# Shaping a minibinder against a bacterial KaiB domain protein

The target was a bacterial KaiB domain-containing protein, or possibly one domain of it.

Target sequence: MNARAPTIPGKKVPAGADTGIRLRLYVTGATSLSLRAMANIKSICVDYLHDLNPDLQIIDLYRDPSSARAKQIFAAPTLIKEFPLPSCRIIGDLSKKDRVLRSLGLPPPSPLTS

Starting minibinder, 76 residues: MIIVQDKKLIKKLKKIVKKLKDSGYSYDEIVEIFDEAKKNYDDDSFEASFLRALIIQALYMAQEAGEPVKTLRKRQ

Structure prediction before any mutation:
Amino acid sequence: MNARAPTIPGKKVPAGADTGIRLRLYVTGATSLSLRAMANIKSICVDYLHDLNPDLQIIDLYRDPSSARAKQIFAAPTLIKEFPLPSCRIIGDLSKKDRVLRSLGLPPPSPLTS
Amino acid sequence: MIIVQDKKLIKKLKKIVKKLKDSGYSYDEIVEIFDEAKKNYDDDSFEASFLRALIIQALYMAQEAGEPVKTLRKRQ
């Protein structure tokens, strides 16, 4: 999973800590769309981002709109990759995992999947 | 970028929320109105998406006014 990411030798952090992926999923309550997005990004973290030590937080705009306002988020669910740069955002339930991985700067699961 | 296209949408969202606020509704009431209306539509429908954007805009305007919306009233 680290095809392009350099590692910093000599550090005692986990293999993905310096190249870790910081993810924030912004939702508006526990709607079916929000729950699907949560399930899909958690699945992506387990299946594709394990070696990158993903830092996923789910932020409910009903409880904490402040960080979403600063990022000008007007659709939910919205996934934001804060690190590594460049940042990106993906709107929707994140069901198309090859598109999500591409947006995160990662290779698709395989070149030709059935 | 999606942000550039959101500028026209943001103006519309602000105008709608402002009209309700000017009519005497609190931000809590405005969010509740949109949330109740949203329940009449499929969660992935355009109508639900637009109402969700209105909720988000109302949450931002409430925060800016120092009147945060109480999310516990909307757990369901």

The site on the target combined largely hydrophobic loops (Leu61, Tyr62 and Ile73 to Pro77) with a helical stretch carrying Pro65, Ser66 and Arg69. It also took in residues between Thr28 and Arg36, and Ile91 on a strand. The binder faced it mainly with its third helix. All structures and effects on binding described here were computed, not measured.

## The third helix and the N-terminal region

With Ile55 to Lys, the binder was predicted to hold the target less firmly. Ile55, in the binder's third helix, had rested against target Tyr62, whereas the lysine variant could not be placed reliably on the target. A charged, flexible chain was probably a poor replacement for a compact hydrophobic one beside that ring.

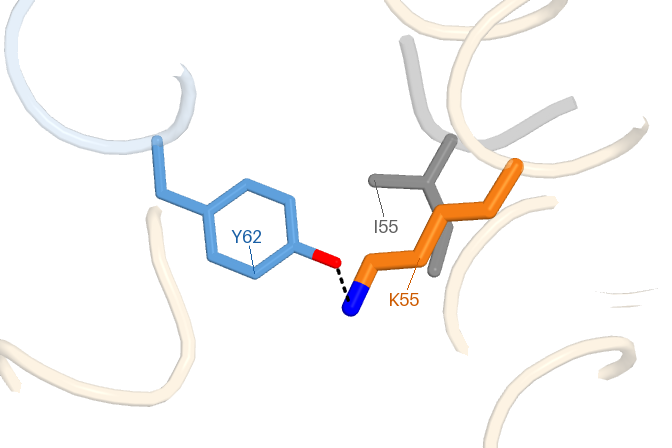
Binder Ile55 to Lys beside target Tyr62, with the old side chain in gray, the new one in orange and the target's residues in blue. Here and below, any dashes link polar atoms that lie close in one sampled model; a bond that most other predictions lack is treated as absent in the text.

As for Gln63 to Gly, the binder ended up with weaker predicted binding. Gln63, further along the same helix, had touched target Ser66, and no dependable binding arrangement emerged for the variant. Glycine removes the side chain and tends to loosen helices, and either effect could have mattered.

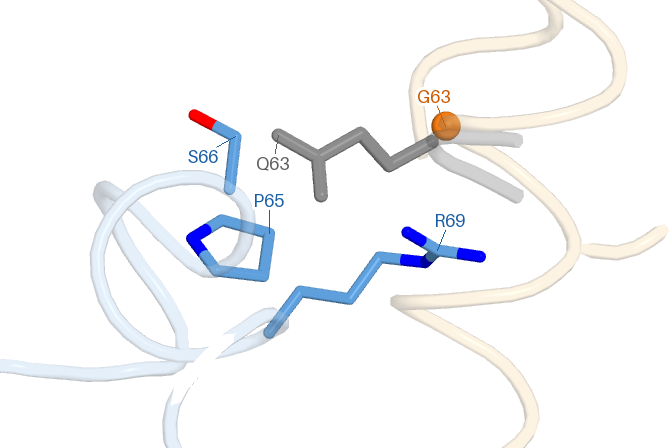
Binder Gln63 to Gly, with target Pro65, Ser66 and Arg69.

The computed verdict on Gln5 to Pro together with Gln63 to Glu was improved binding. In the binder's N-terminal loop, Gln5 had lacked a lasting contact, while proline lay against target Phe74 and Ala75. Glu63 kept the contact with target Ser66, added hydrogen bonds to its side chain and backbone, touched Pro65 and formed a salt bridge with Arg69. Both changes made chemical sense, but neither could be credited alone. The pair was carried forward as the running best.

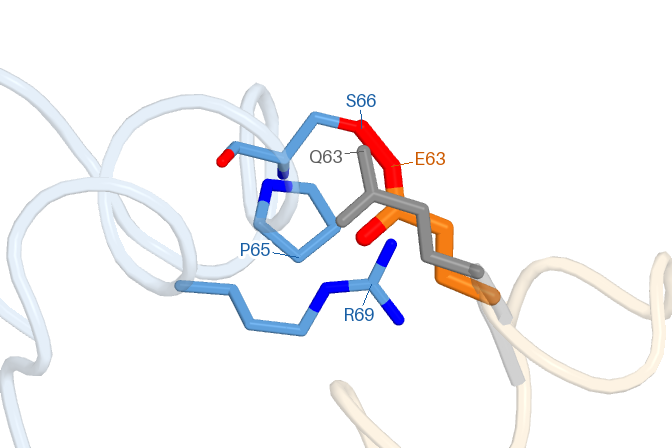
Binder Gln63 to Glu, with target Pro65, Ser66 and Arg69.

Leu9 to Asn, when placed in the running best, appeared favorable to modelled binding and was kept. Neither residue at this position in the first helix made sustained contact with the target, so the contacts did not explain the gain.

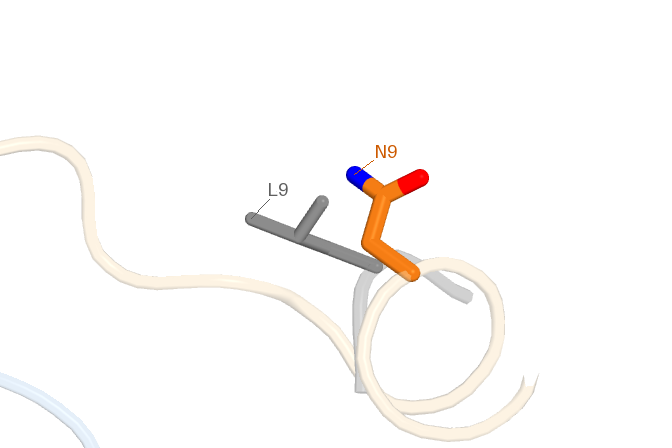
Binder Leu9 to Asn, with no target residue near enough to be drawn.

Ile55 to Arg made the binder bind the target far worse in the prediction. Where isoleucine had leaned on target Tyr62, the arginine variant gave no trustworthy placement. Arginine can stack on aromatic rings, but its length and charge apparently did not suit this spot.

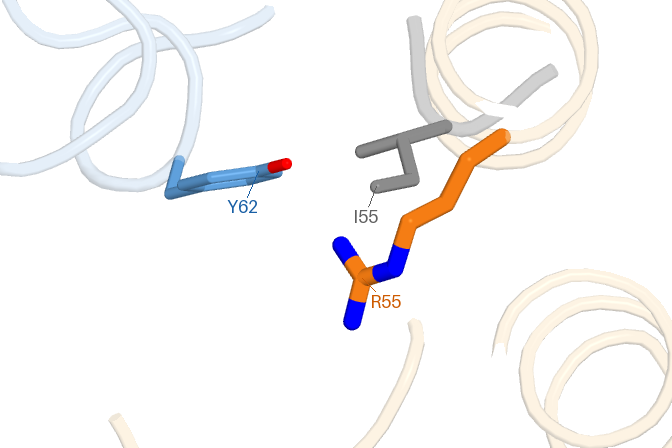
Binder Ile55 to Arg beside target Tyr62.

Next, Ala62 to Gly was examined. Predicted binding was enhanced, and the substitution joined the running best. Binder position 62, in the third helix, had no steady contact before or after, but nearby binder Tyr60 gained a hydrogen bond to the backbone of target Arg69. A small adjustment of the helix may have been involved.

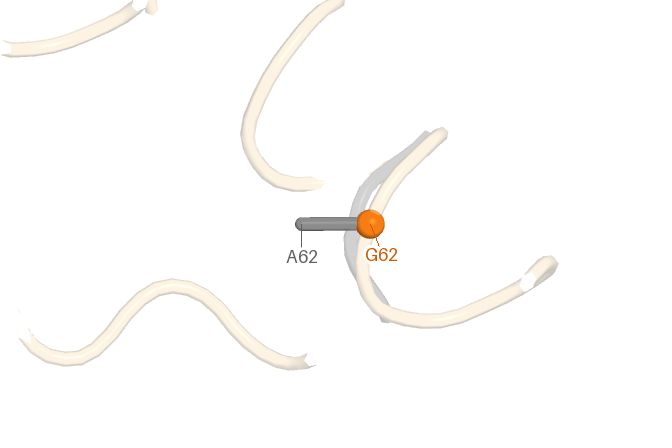
Binder Ala62 to Gly, with no target residue close enough to show.

## The target's Phe74 loop and Thr31 region

With Ala53 to Ser, the binder was predicted to hold the target much less firmly. Ala53, in the third helix, had only grazed target Phe74, and serine made a hydrogen bond to that residue's backbone. Meanwhile, binder Arg52 gave up its packing against target Thr28 and Ala76 for a hydrogen bond to the Ala76 backbone. The new bonds perhaps failed to repay the lost packing and the cost of taking a hydroxyl out of water.

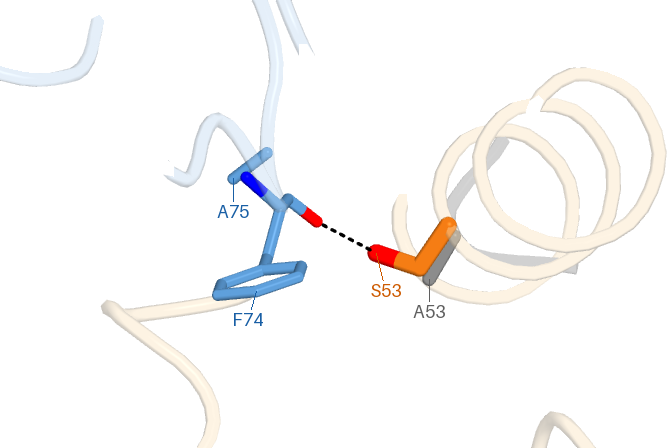
Binder Ala53 to Ser, with target Phe74 and Ala75.

As for Val4 to Ile combined with Asp43 to Glu, both in binder loops, computed binding ended up far worse. Val4 had sat against target Ile91, which the larger isoleucine hardly reached. Asp43 had hydrogen bonded to target Thr31 and Ser32 and to the backbone of Ser32 and Leu33. Glutamate kept most of this but lost the Ser32 side-chain bond, and binder Arg52 again traded packing for a backbone bond. An extra carbon may have spoiled a close fit at either position, though their shares could not be separated.

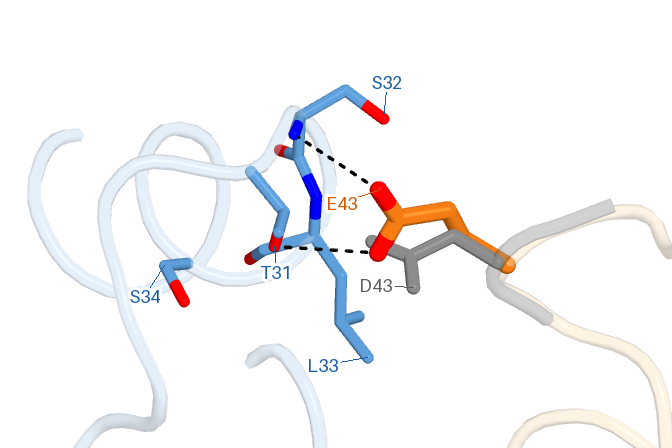
Binder Asp43 to Glu, with target Thr31, Ser32, Leu33 and Ser34.

The verdict on Tyr60 to Thr was reduced predicted binding. From the third helix, tyrosine had spanned target Pro65, Ala68, Arg69 and Phe74, while hydrogen bonding to the backbone of Ala68, Arg69 and Ile73. Threonine retained only the packing against Arg69, presumably being too short to bridge the target's helix and loop. Other contacts also shifted, with binder Leu59 leaving target Tyr62 and binder Asp35 meeting it.

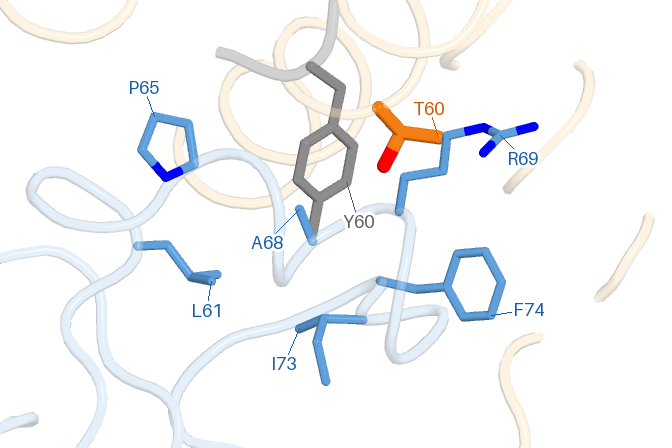
Binder Tyr60 to Thr, with target Leu61, Pro65, Ala68, Arg69, Ile73 and Phe74.

Asp43 to Ser, placed in the running best, appeared strongly unfavorable to modelled binding. Serine still touched target Leu33, but the hydrogen bonds to Thr31, Ser32 and Leu33 all disappeared. A carboxylate is well suited to accepting bonds from hydroxyls and backbone amides at the start of a helix, and a short, neutral serine probably could not stand in for it.

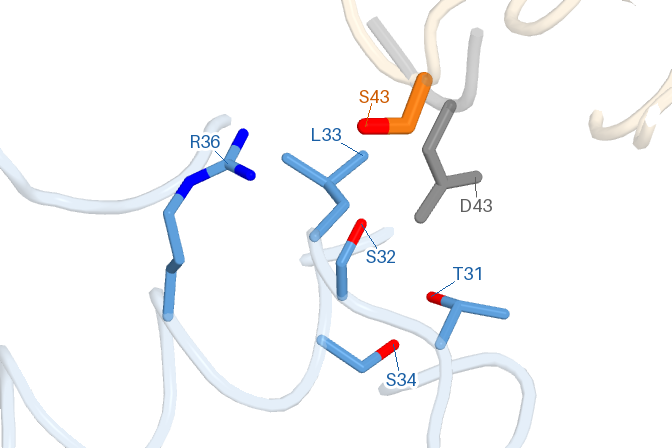
Binder Asp43 to Ser, with target Thr31, Ser32, Leu33, Ser34 and Arg36.

## Around target Leu61 and Tyr62, and the binder's second helix

Ile55 to Asp together with Leu59 to Phe made the binder's predicted binding far worse. Aspartate scarcely brushed target Tyr62, against which isoleucine had packed. A helical turn away, phenylalanine kept leucine's contacts with target Leu61 and Tyr62 and added Pro65. Some packing was gained elsewhere, but binder Asp43 lost much of its hydrogen bonding. The earlier charged replacements at position 55 made aspartate a plausible cause, although the bulkier ring could not be ruled out.

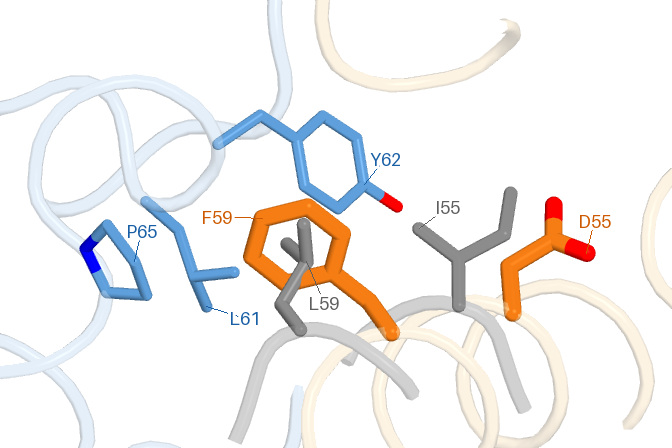
Binder Leu59 to Phe and Ile55 to Asp, with target Leu61, Tyr62 and Pro65.

Leu59 to Gln was then examined, and computed binding was greatly diminished. Leucine had nestled against target Leu61 and Tyr62, while the variant had no convincing position on the target. The likely reason was that a polar amide matched this hydrophobic patch poorly.

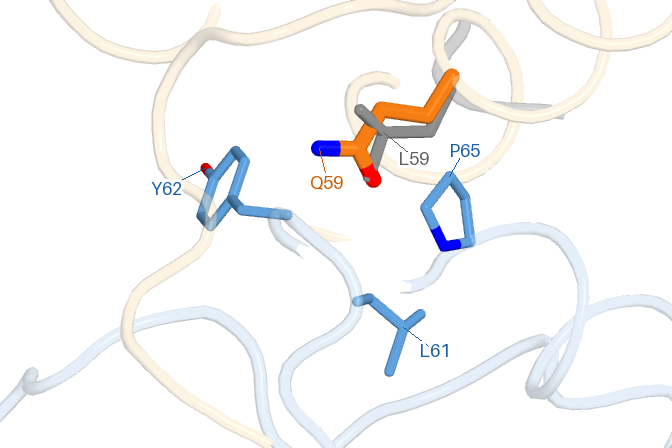
Binder Leu59 to Gln, laid onto the earlier design's pose, with target Leu61, Tyr62 and Pro65.

With Leu72 to Pro, the binder was expected to hold the target less firmly. Both residues, in the binder's C-terminal loop, lay against target Tyr62, so the contacts offered no explanation. Proline's smaller surface or restricted backbone might have played a part.

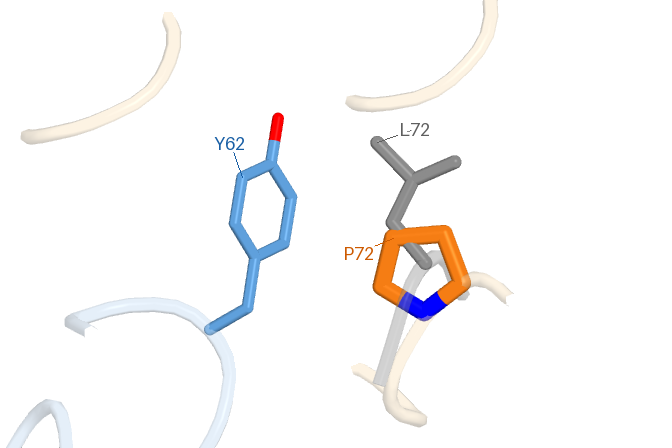
Binder Leu72 to Pro beside target Tyr62.

As for Asp28 to Ser, the binder ended up with better predicted binding, and this variant became the running best. Neither residue at this position in the second helix engaged the target consistently. Binder Tyr60 even lost its bond to the backbone of target Arg69, and binder Leu72 lost contact with target Tyr62. Those interactions therefore seemed dispensable, and the gain itself remained unexplained.

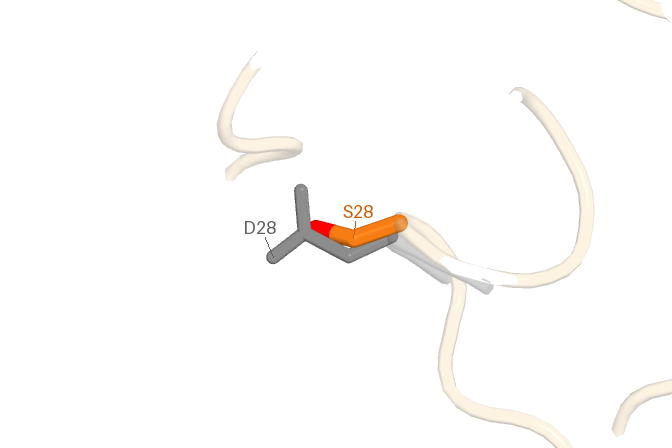
Binder Asp28 to Ser, with no target residue near enough to appear.

Ile55 to Arg, tried again in the updated running best, made modelled binding far worse. Arginine gave up isoleucine's contact with target Tyr62 and hydrogen bonded to target Thr28 instead. Binder Leu13 and Gln57 gained contact with target Phe74, but binder Ile2 left target Leu33. Hydrogen bonds from binder Asp35 to target Tyr62 and from binder Asp43 to target Thr31 also vanished. The new polar contact apparently could not replace hydrophobic packing on the ring.

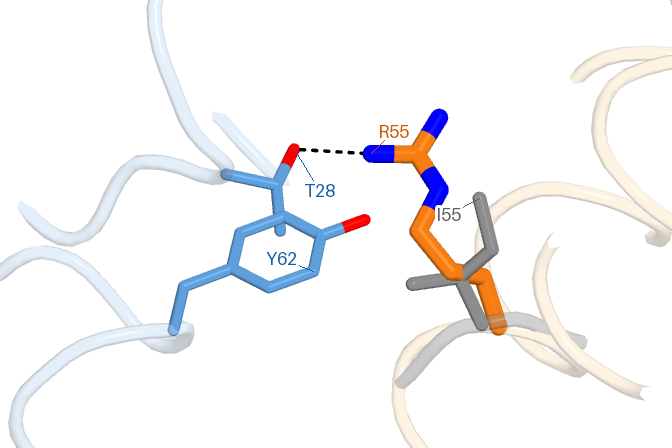
Binder Ile55 to Arg, with target Thr28 and Tyr62.

When Ile56 to Met was examined, predicted binding was sharply diminished. From the third helix, Ile56 had fitted among target Thr28, Leu61, Phe74 and Ala75, and the variant yielded no reliable complex. Since methionine is also hydrophobic, the result suggested that isoleucine's compact, branched shape mattered.

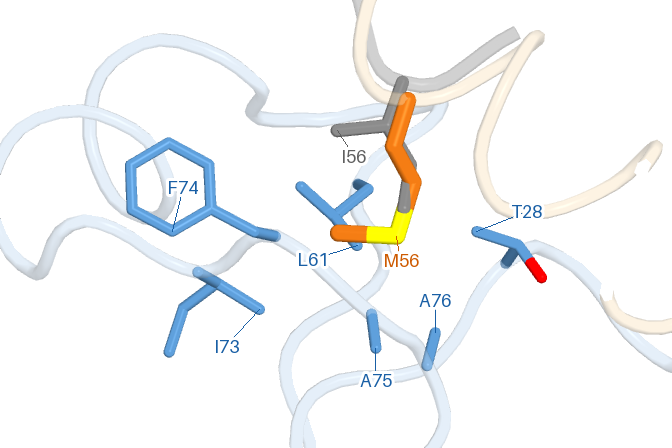
Binder Ile56 to Met, with target Thr28, Leu61, Ile73, Phe74, Ala75 and Ala76.

## The whole interface

The best design overall carried Gln5 to Pro, Leu9 to Asn, Asp28 to Ser, Ala62 to Gly and Gln63 to Glu. It was predicted to bind far better than the starting design, with a confidently modelled interface.

Final sequence: MIIVPDKKNIKKLKKIVKKLKDSGYSYSEIVEIFDEAKKNYDDDSFEASFLRALIIQALYMGEEAGEPVKTLRKRQ

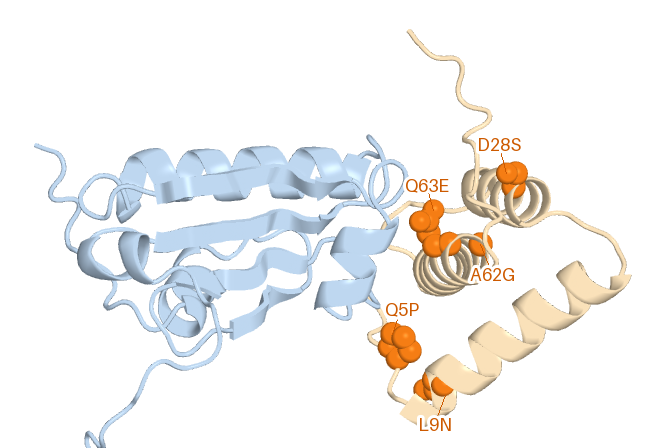
The whole final complex, with the target in pale blue, the binder in pale orange and the side chains that differ from the start as orange spheres.

The predictions favored a hydrophobic face on the binder's third helix: Ile55 against target Tyr62, a branched Ile56 between target Leu61 and Phe74, and Leu59 on target Leu61 and Tyr62. They also favored a small, nonpolar Ala53 and a Tyr60 large enough to combine packing with bonds to the target backbone. Among the binder's polar contacts, Asp43 was preferred facing target Thr31 to Leu33. Binder Pro5 and Glu63 were favored as a pair, although in the final design the salt bridge to target Arg69 came from binder Glu64. Binder Asn9, Ser28 and Gly62 helped without steady contacts of their own.

The changes to avoid in the binder, by these predictions, were charge at position 55, a polar side chain at 53 or 59, methionine at 56, proline at 72, and shortened side chains at 43, 60 or 63. Close packing generally fared better than a new hydrogen bond gained at its expense.